The target is an arginase family protein from Kribbella sancticallisti: DVRALAGDVPLVEPGDVLVLGDADGPRRQLAGAAEASIAIPDARVFDASAIRAAGVEMVADRMAALIERENMPFWLHLDIDVVDGSVMPAVSFPVSGGLDWGELDVLLRPIGRDHRLAGVSLAGLNVDRDPGREYTAQVAEVLTSLLA

The starting design is a 73-residue minibinder: PDRIIKLIFLAKDGSVRVYTLRLRDDGGLSLYPDDDDNGDPRSIPPPGDDDVDAEETLFRIAREILRNLRERR

The predicted pose of the binder on its target:
């Protein structure tokens, strides 16, 4: 079964997923049962380390270029632990050298405006580490920007 | 067209729980689990401890999104 993180929505081919953050979850899900040959290529994965090495603006340009070159519906998988652990501690596995909220907005704003975006998945939020729910509210702001 | 967000949580039993937030064309927001119970947006499975926390978070996120969208109007 070749399903791309999609319950009641049209299927997106596994190669049509962009990842911000950790790709292990989506790769395992997409490589599931019958079609183990399917994988999200490294060129579609932008974890915190890659973003720090290339710079936020360069990664934004690379994502835009990839979207334009492929010119197909795509899905965004956002692991919120791409945000630095000192900025977003409400995750199970905080990351050093991650983004701040403004840097994330730079990456997400063009994606949310792109008509080819078929949908978004968000992972990584750990509510047990968010007693005041302020980081849940931040996540809601991020999701709002992708819906606008 | 409707805009779709999937919220993905890891349950204590190691399974993945997926919930859908759908922003409908009328400006409303539908919220439902993905376990294929005929697409009923109000279907809520029997809770485990992890499921209850995930659903609380889900409702809070949905409420905050609606509030934010109203403020942008």
């Amino acid at each position: 079964d070749v399903r791309a993180l999609a319950g009641d929505v049209p299927l997106v081919e596994p190669g049509d997923v962009l990842v911000l953050g950790d790709a292990d979850g989506p790769r395992r899900q997409l490589a599931g049962a019958a079609e183990a040959s399917i994988a999200i290529p490294d060129a579609r994965v932008f974890d915190a380390s890659a973003i720090r090495a290339a710079g936020v603006e360069m990664v934004a340009d690379r994502m835009a270029a990839l979207i334009e070159r492929e010119n197909m519906p795509f899905w965004l998988h956002l692991d919120i632990d791409v945000v630095d652990g000192s900025v977003m501690p409400a995750v199970s596995f905080p990351v050093s050298g991650g983004l701040d909220w403004g840097e994330l907005d730079v990456l997400l704003r063009p994606i949310g405006r792109d008509h080819r975006l078929a949908g978004v998945s968000l992972a990584g939020l750990n509510v047990d580490r968010d007693p005041g729910r302020e980081y849940t509210a931040q996540v809601a702001e991020v999701l709002t920007s992708l819906l606008a | 067209p409707d805009r779709i967000i999937k919220l993905i949580f890891l349950a204590k039993d190691g399974s993945v729980r997926v919930y859908t937030l759908r922003l409908r064309d009328d400006g409303g927001l539908s919220l439902y689990p993905d376990d294929d119970d005929n697409g009923d947006p109000r279907s809520i499975p029997p809770p485990g401890d992890d499921d209850v926390d995930a659903e609380e978070t889900l409702f809070r996120i949905a409420r905050e999104i609606l509030r934010n969208l109203r403020e942008r109007r």

The binder's first strand pairs with the target strand at Val120 to Leu122, while its helix lies against target Thr136, Ala140 and Thr144. All structures and binding effects here are computed predictions, not laboratory measurements.

Each mutant is compared with the parent, the best design so far, and its replacements carry forward only if it becomes the parent. Residues are the binder's unless marked as the target's.

## Mutant 1

Ile8 pairs with target Leu122 and touches target Ala123; Asn68 hydrogen-bonds to target Glu141 and Thr144. What follows from Ile8 to Tyr and Asn68 to Gln?

Result: Predicted binding is weaker. Tyr8 adds contact with target Ser121, but Gln68 lacks the bond to target Glu141. The binder shifts, perhaps to accommodate the longer side chains.

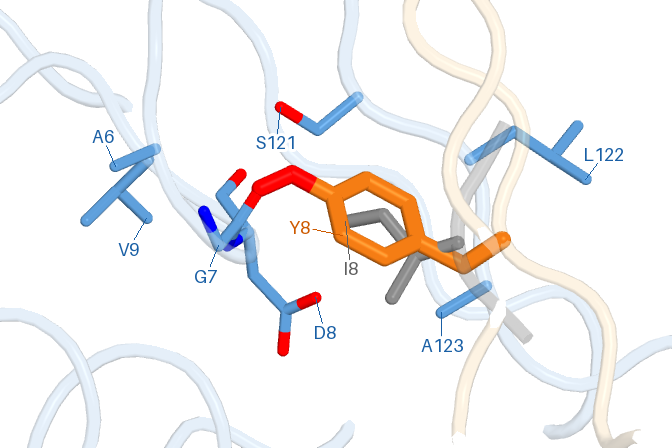
Ile8 to Tyr near target Ser121 and Ala123, with the old side chain gray, the new orange and the target blue. Dashes in these pictures mark polar contacts in a single prediction; a bond that most other predictions lack is treated as absent in the text.

## Mutant 2

Arg3 bonds to the backbone of target Gly112 and Leu146, Leu10 has no steady contact, and Asp53 sits near target Asp128. How do Arg3 to Gln, Leu10 to Glu and Asp53 to Asn fare?

Result: The modelled interaction gets much stronger, making this the parent. Gln3 bonds to the backbone of target Ala148, while Glu10 stays free. Asn53 turns a like-charge repulsion into a hydrogen bond with target Asp128, a likely contributor.

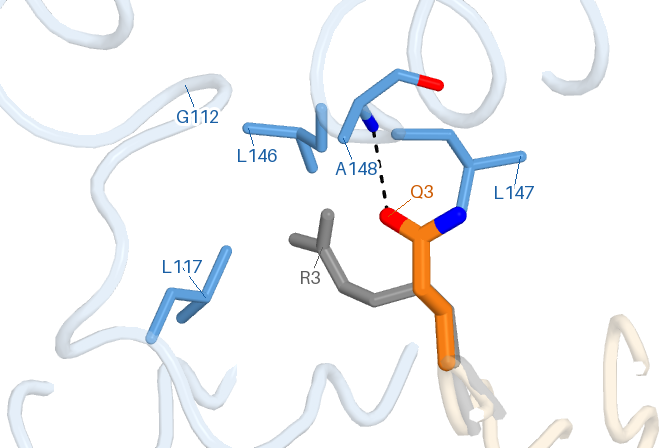
Arg3 to Gln near target Leu146, Leu147 and Ala148.

## Mutant 3

Gln3 rests on target Leu147 and Ala148, Phe9 grazes target Leu125, and Arg67 has no steady partner. What about Gln3 to Glu, Phe9 to Trp and Arg67 to Pro?

Result: Predicted binding is far weaker, and the binder cannot be placed reliably. Proline may disrupt the helix, though any of the replacements could be responsible.

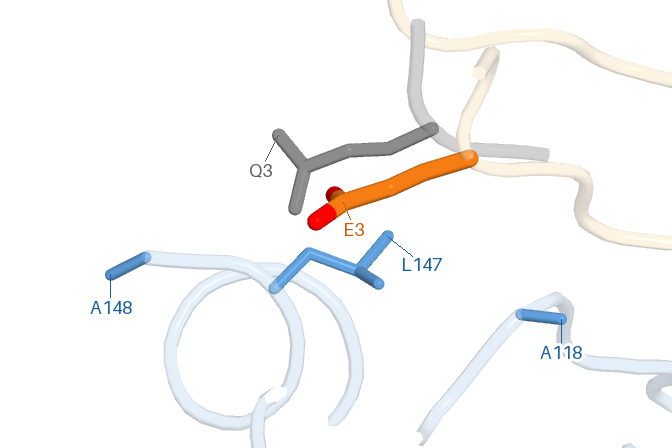
Gln3 to Glu near target Leu147 and Ala148.

## Mutant 4

Ile8 lies against target Leu122 and Ala123; Val16 and Leu29 make little or no contact. What do Ile8 to Asp, Val16 to Ile and Leu29 to Arg do?

Result: The modelled interaction gets much weaker, leaving the binder's position uncertain. Aspartate suits strands poorly and would put charge against nonpolar neighbours.

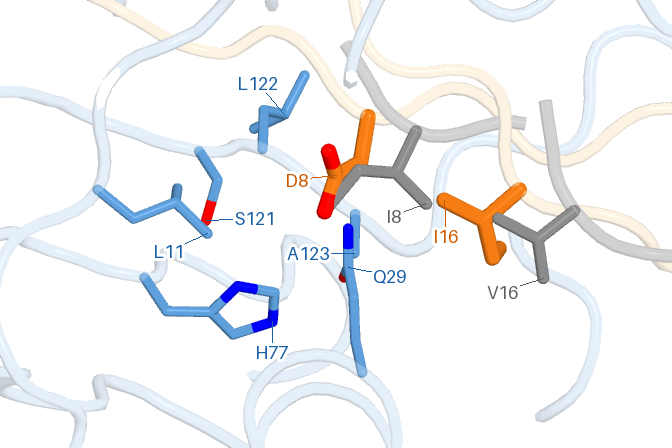
Ile8 to Asp and Val16 to Ile, with target Ser121, Leu122 and Ala123.

## Mutant 5

Loop residue Asp34 brushes target Gly7, and Asn68 hydrogen-bonds to target Thr144. What comes of Asp34 to Val and Asn68 to Leu?

Result: No dependable complex emerges, and predicted binding is far weaker. Leucine cannot make that hydrogen bond and valine may disturb the loop, but neither effect is isolated.

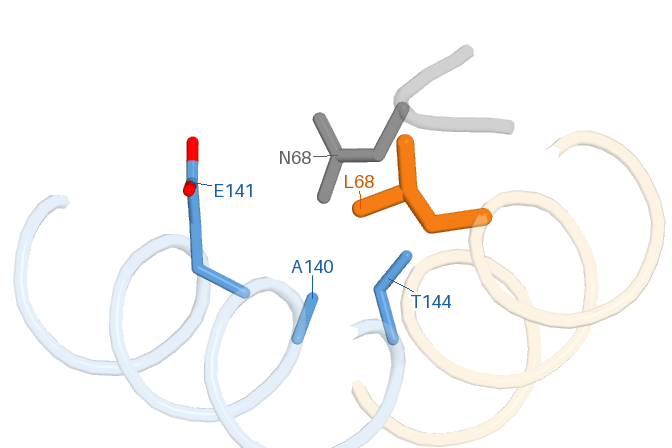
Asn68 to Leu, overlaid on the parent's pose, near target Glu141 and Thr144.

## Mutant 6

Gln3 bonds to target Ala148, and Glu56 forms a salt bridge with target Arg133. How do Gln3 to Trp and Glu56 to Arg compare?

Result: Predicted binding is much weaker. The binder shifts, Trp3 meets target Leu117 to Gly119, and Arg56 finds no partner. Losing both the hydrogen bond and the charge pair probably outweighs the new packing.

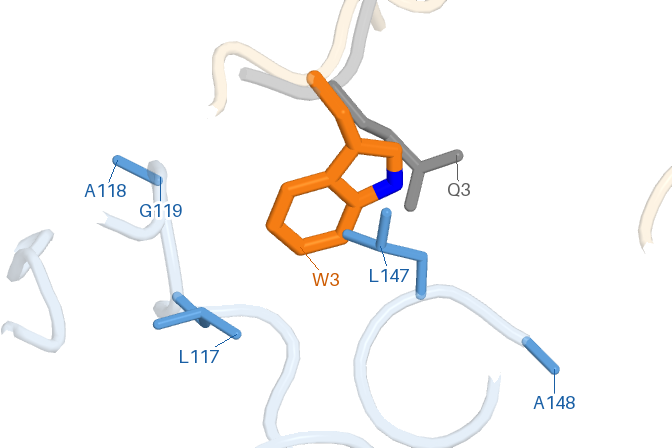
Gln3 to Trp near target Leu117, Ala118 and Leu147.

## Mutant 7

Ile5 and Ile65 both touch target Leu143, Tyr32 touches target Leu5, and Thr20 is free. What happens with Ile5 to Glu, Thr20 to Ile, Tyr32 to Ala and Ile65 to His?

Result: The modelled interaction gets far weaker, with no trustworthy placement. Polar side chains probably suit the hydrophobic patch around target Leu143 poorly.

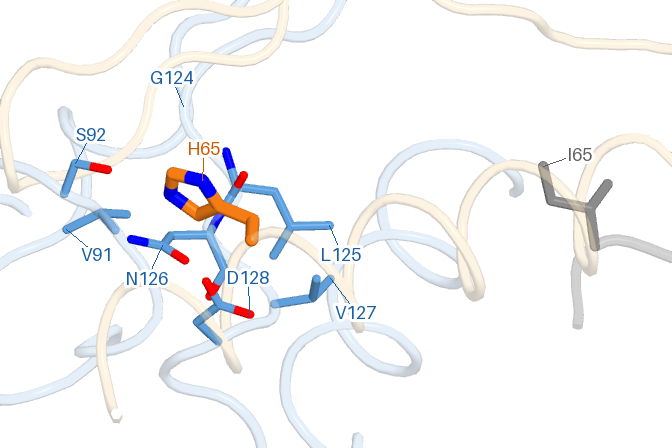
Ile65 to His, overlaid on the parent's pose, with target Ser92, Leu125 and Val127.

## Mutant 8

Leu23 grazes target Leu147 and Asp34 target Gly7; Thr20 and Pro33 have no steady partners. What about Thr20 to Met, Leu23 to Glu, Pro33 to Tyr and Asp34 to Ser?

Result: Predicted binding is much weaker, and the arrangement is unresolved. Such light contacts do not explain this; the binder's own fold may suffer.

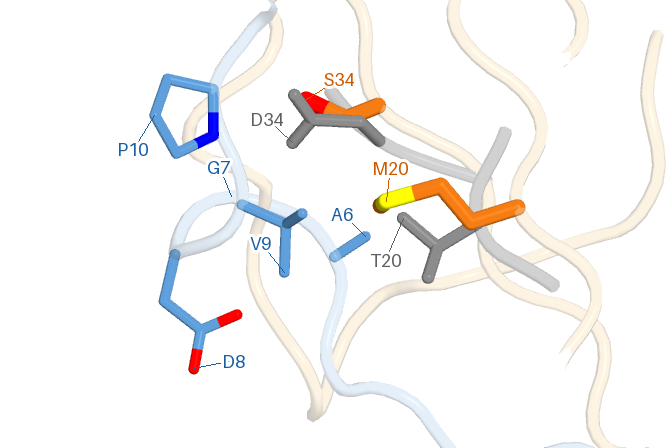
Asp34 to Ser and Thr20 to Met, overlaid on the parent's pose, near target Gly7 to Val9.

## Mutant 9

Phe9 only skims target Leu125, as Leu23 does target Leu147. What follows from Phe9 to Leu and Leu23 to Ile?

Result: The modelled interaction gets far stronger, giving a new parent. Leu9 settles on target Leu125 and Val127, and Ile23 on target Leu147. The binder shifts, and Glu10 now bonds to target Ser92 and pairs with the backbone of target Leu125 and Val127. Trading the ring for leucine may let the strand lie closer.

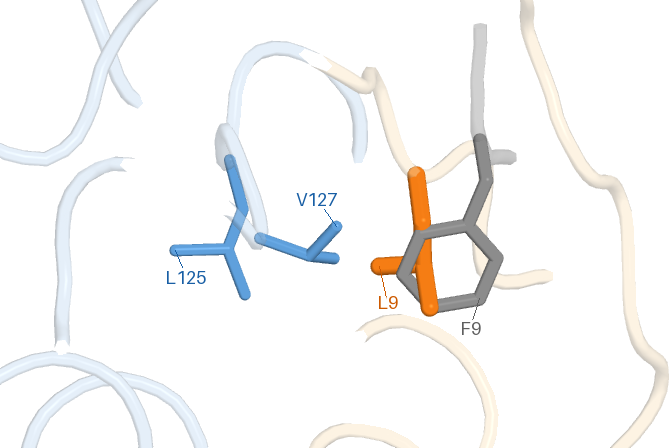
Phe9 to Leu near target Leu125 and Val127.

## Mutant 10

Lys6 touches target Trp75 and Ser121, Ala11 skims target Asn126 to Asp128, Thr20 is free, and Asn68 bonds to target Thr144. How do Lys6 to Arg, Ala11 to His, Thr20 to Ile and Asn68 to Leu fare?

Result: Predicted binding is stronger, and this becomes the parent. Arg6 leaves target Trp75 but keeps the strand pairing. His11 reaches target Val127 and Asp128, Ile20 target Val9, and Leu68 target Glu141 and Thr144, so broader packing probably helps. Leu68 and Ile20, present in mutants 5 and 7 respectively, are evidently tolerated here.

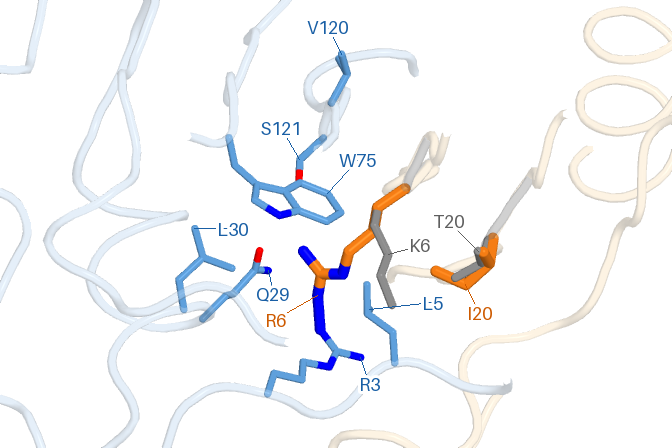
Lys6 to Arg and Thr20 to Ile, with target Trp75, Val120 and Ser121.

## Mutant 11

Neither Gly28 nor Asp50 steadily touches the target. What do Gly28 to Asn and Asp50 to Asn do?

Result: Predicted binding is essentially unchanged, probably because both asparagines also stay clear. His11 gains a hydrogen bond to target Asp128, but the parent remains.

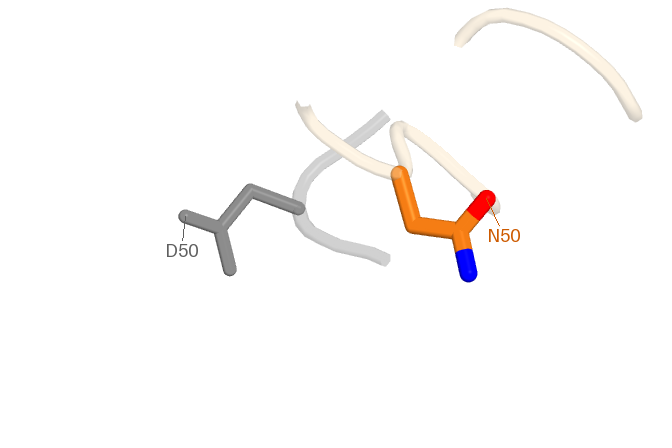
Asp50 to Asn, with the parent overlaid on the new pose and no target residue near enough to draw.

## Mutant 12

Gln3 bonds to target Ala148, and Leu9 touches target Val127. What comes of Gln3 to Trp and Leu9 to Val?

Result: The modelled interaction gets much weaker. Val9 keeps its contact, but Glu10 loses target Gly124 and His11 loses target Val127. Trp3 again trades its hydrogen bond for packing on target Leu117, making it a suspect, though it is never tested alone.

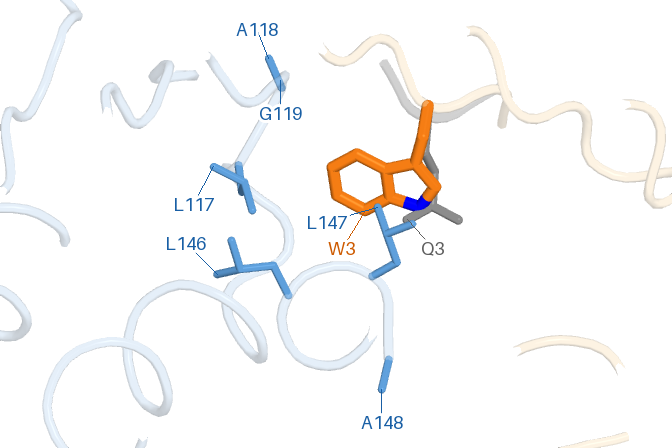
Gln3 to Trp near target Leu117, Leu147 and Ala148.

## Mutant 13

Ile5 touches target Leu143 and Leu147, Lys12 target Asp128, and Leu68 target Glu141 and Thr144; Asp36 grazes target Arg3 and Ala4. What about Ile5 to Val, Lys12 to Asp, Asp36 to Gln and Leu68 to Tyr?

Result: Predicted binding is weaker, and the binder shifts. Asp12 gains a salt bridge with target Arg129, and Tyr68 bonds to target Arg113. These gains may be outweighed by Asp12 repelling target Asp128 and the shorter Val5 losing target Leu147.

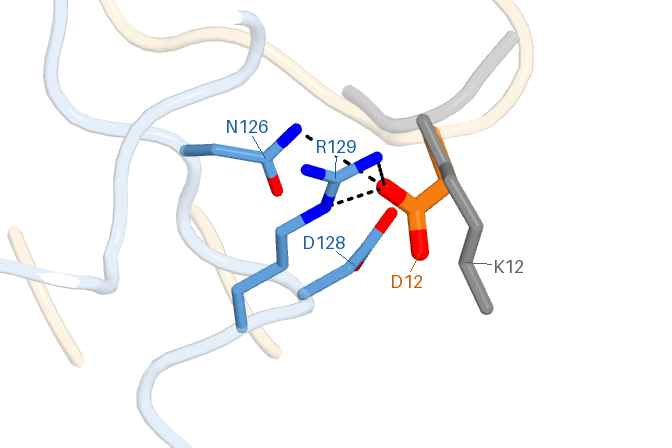
Lys12 to Asp near target Asn126, Asp128 and Arg129.

## Mutant 14

Arg42 is free, Arg60 touches target Thr136, and Glu64 touches target Ala137 and Ala140. How do Arg42 to Gly, Arg60 to Ser and Glu64 to Asp compare?

Result: The modelled interaction holds about level, so the parent stays. Ser60 hardly reaches the target and Asp64 keeps only target Ala140, suggesting that the lost contacts matter little.

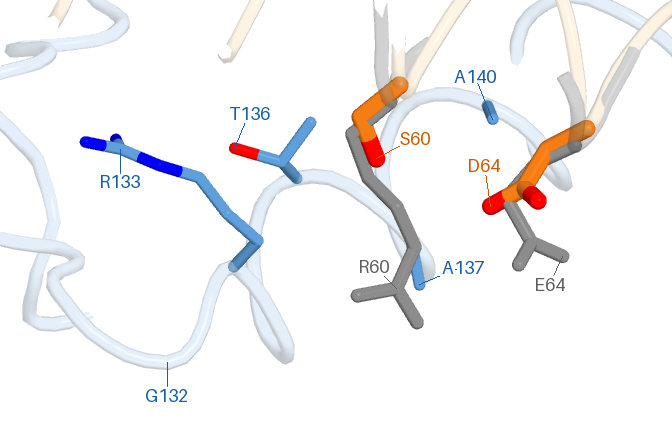
Arg60 to Ser and Glu64 to Asp near target Thr136, Ala137 and Ala140.

## Mutant 15

Gln3 bonds to target Ala148 and Glu10 to target Ser92 and Gly124; Arg60 touches target Thr136, and Leu68 target Glu141 and Thr144. What happens with Gln3 to Arg, Glu10 to Thr, Arg60 to Asp and Leu68 to Asn?

Result: Predicted binding is weaker, despite new bonds at Arg3 and Asn68. Asp60 forms a salt bridge with target Arg133, but Asn53 loses its bond to that arginine. Thr10 keeps only the backbone pairing, so the missing glutamate bonds are a plausible cost.

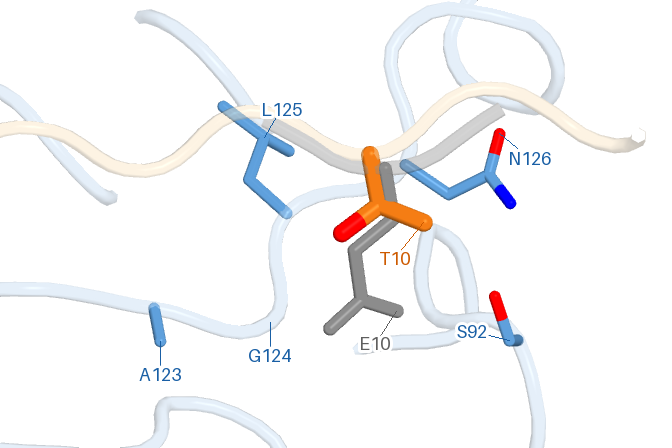
Glu10 to Thr near target Ser92, Gly124 and Leu125.

## Mutant 16

Leu7 touches target Leu122, Ile8 target Ala123, and Leu69 target Thr144 and Leu147. What follows from Leu7 to Phe, Ile8 to Leu and Leu69 to Gln?

Result: The modelled interaction gets far weaker. Phe7 adds target Leu143 and Leu8 keeps its contacts, but Gln69 scarcely meets the target and Leu9 loses target Val127. Crowding by the ring or lost hydrophobic packing could be responsible.

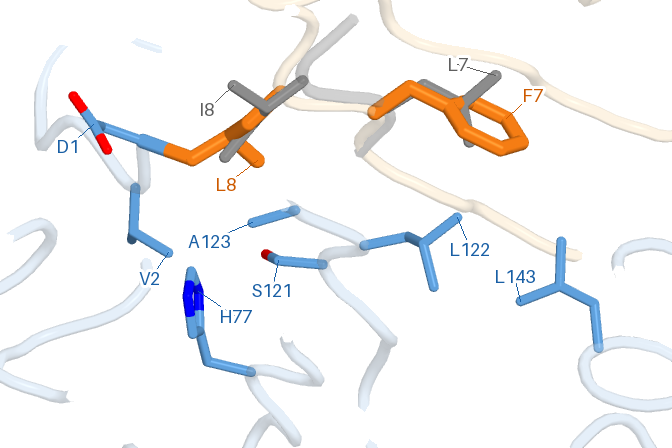
Ile8 to Leu and Leu7 to Phe near target Leu122, Ala123 and Leu143.

## What the predictions favor

The best design is mutant 10, with predicted binding far stronger than the start's: PDQIIRLILEHKDGSVRVYILRIRDDGGLSLYPDDDDNGDPRSIPPPGDDDVNAEETLFRIAREILRLLRERR

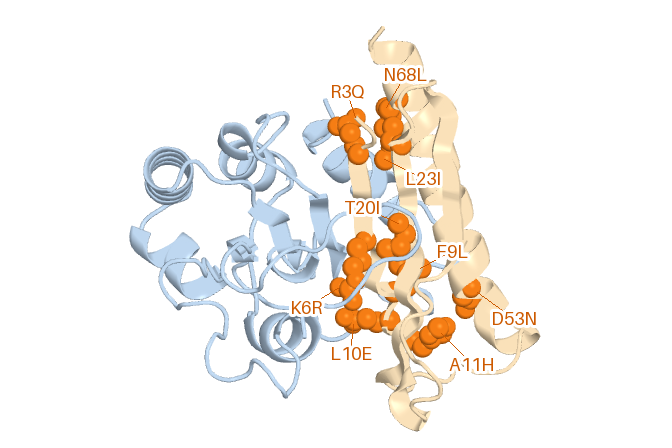
The final complex, with the target pale blue, the binder pale orange and side chains changed from the start as orange spheres.

The predictions favor a binder strand, positions 4 to 10, paired with the target backbone between Val120 and Val127. Aliphatic side chains suit positions 5, 7, 8, 9, 23 and 69, covering target Leu122, Ala123, Val127, Leu143 and Leu147, with His11, Ile20 and Leu68 extending the packing.

Polar partners complete the interface: Gln3 for the backbone of target Ala148, Glu10 for target Ser92, neutral Asn53 for target Asp128, and Glu56 for target Arg133. Positions 28, 42, 50, 60 and 64 appear tolerant of the changes tried.

The predictions disfavor acids beside target Asp128, polar replacements in the hydrophobic patch, larger aromatic rings at positions 3, 7, 8 and 9, and proline in the helix. Because replacements always came in groups, each preference remains an inference.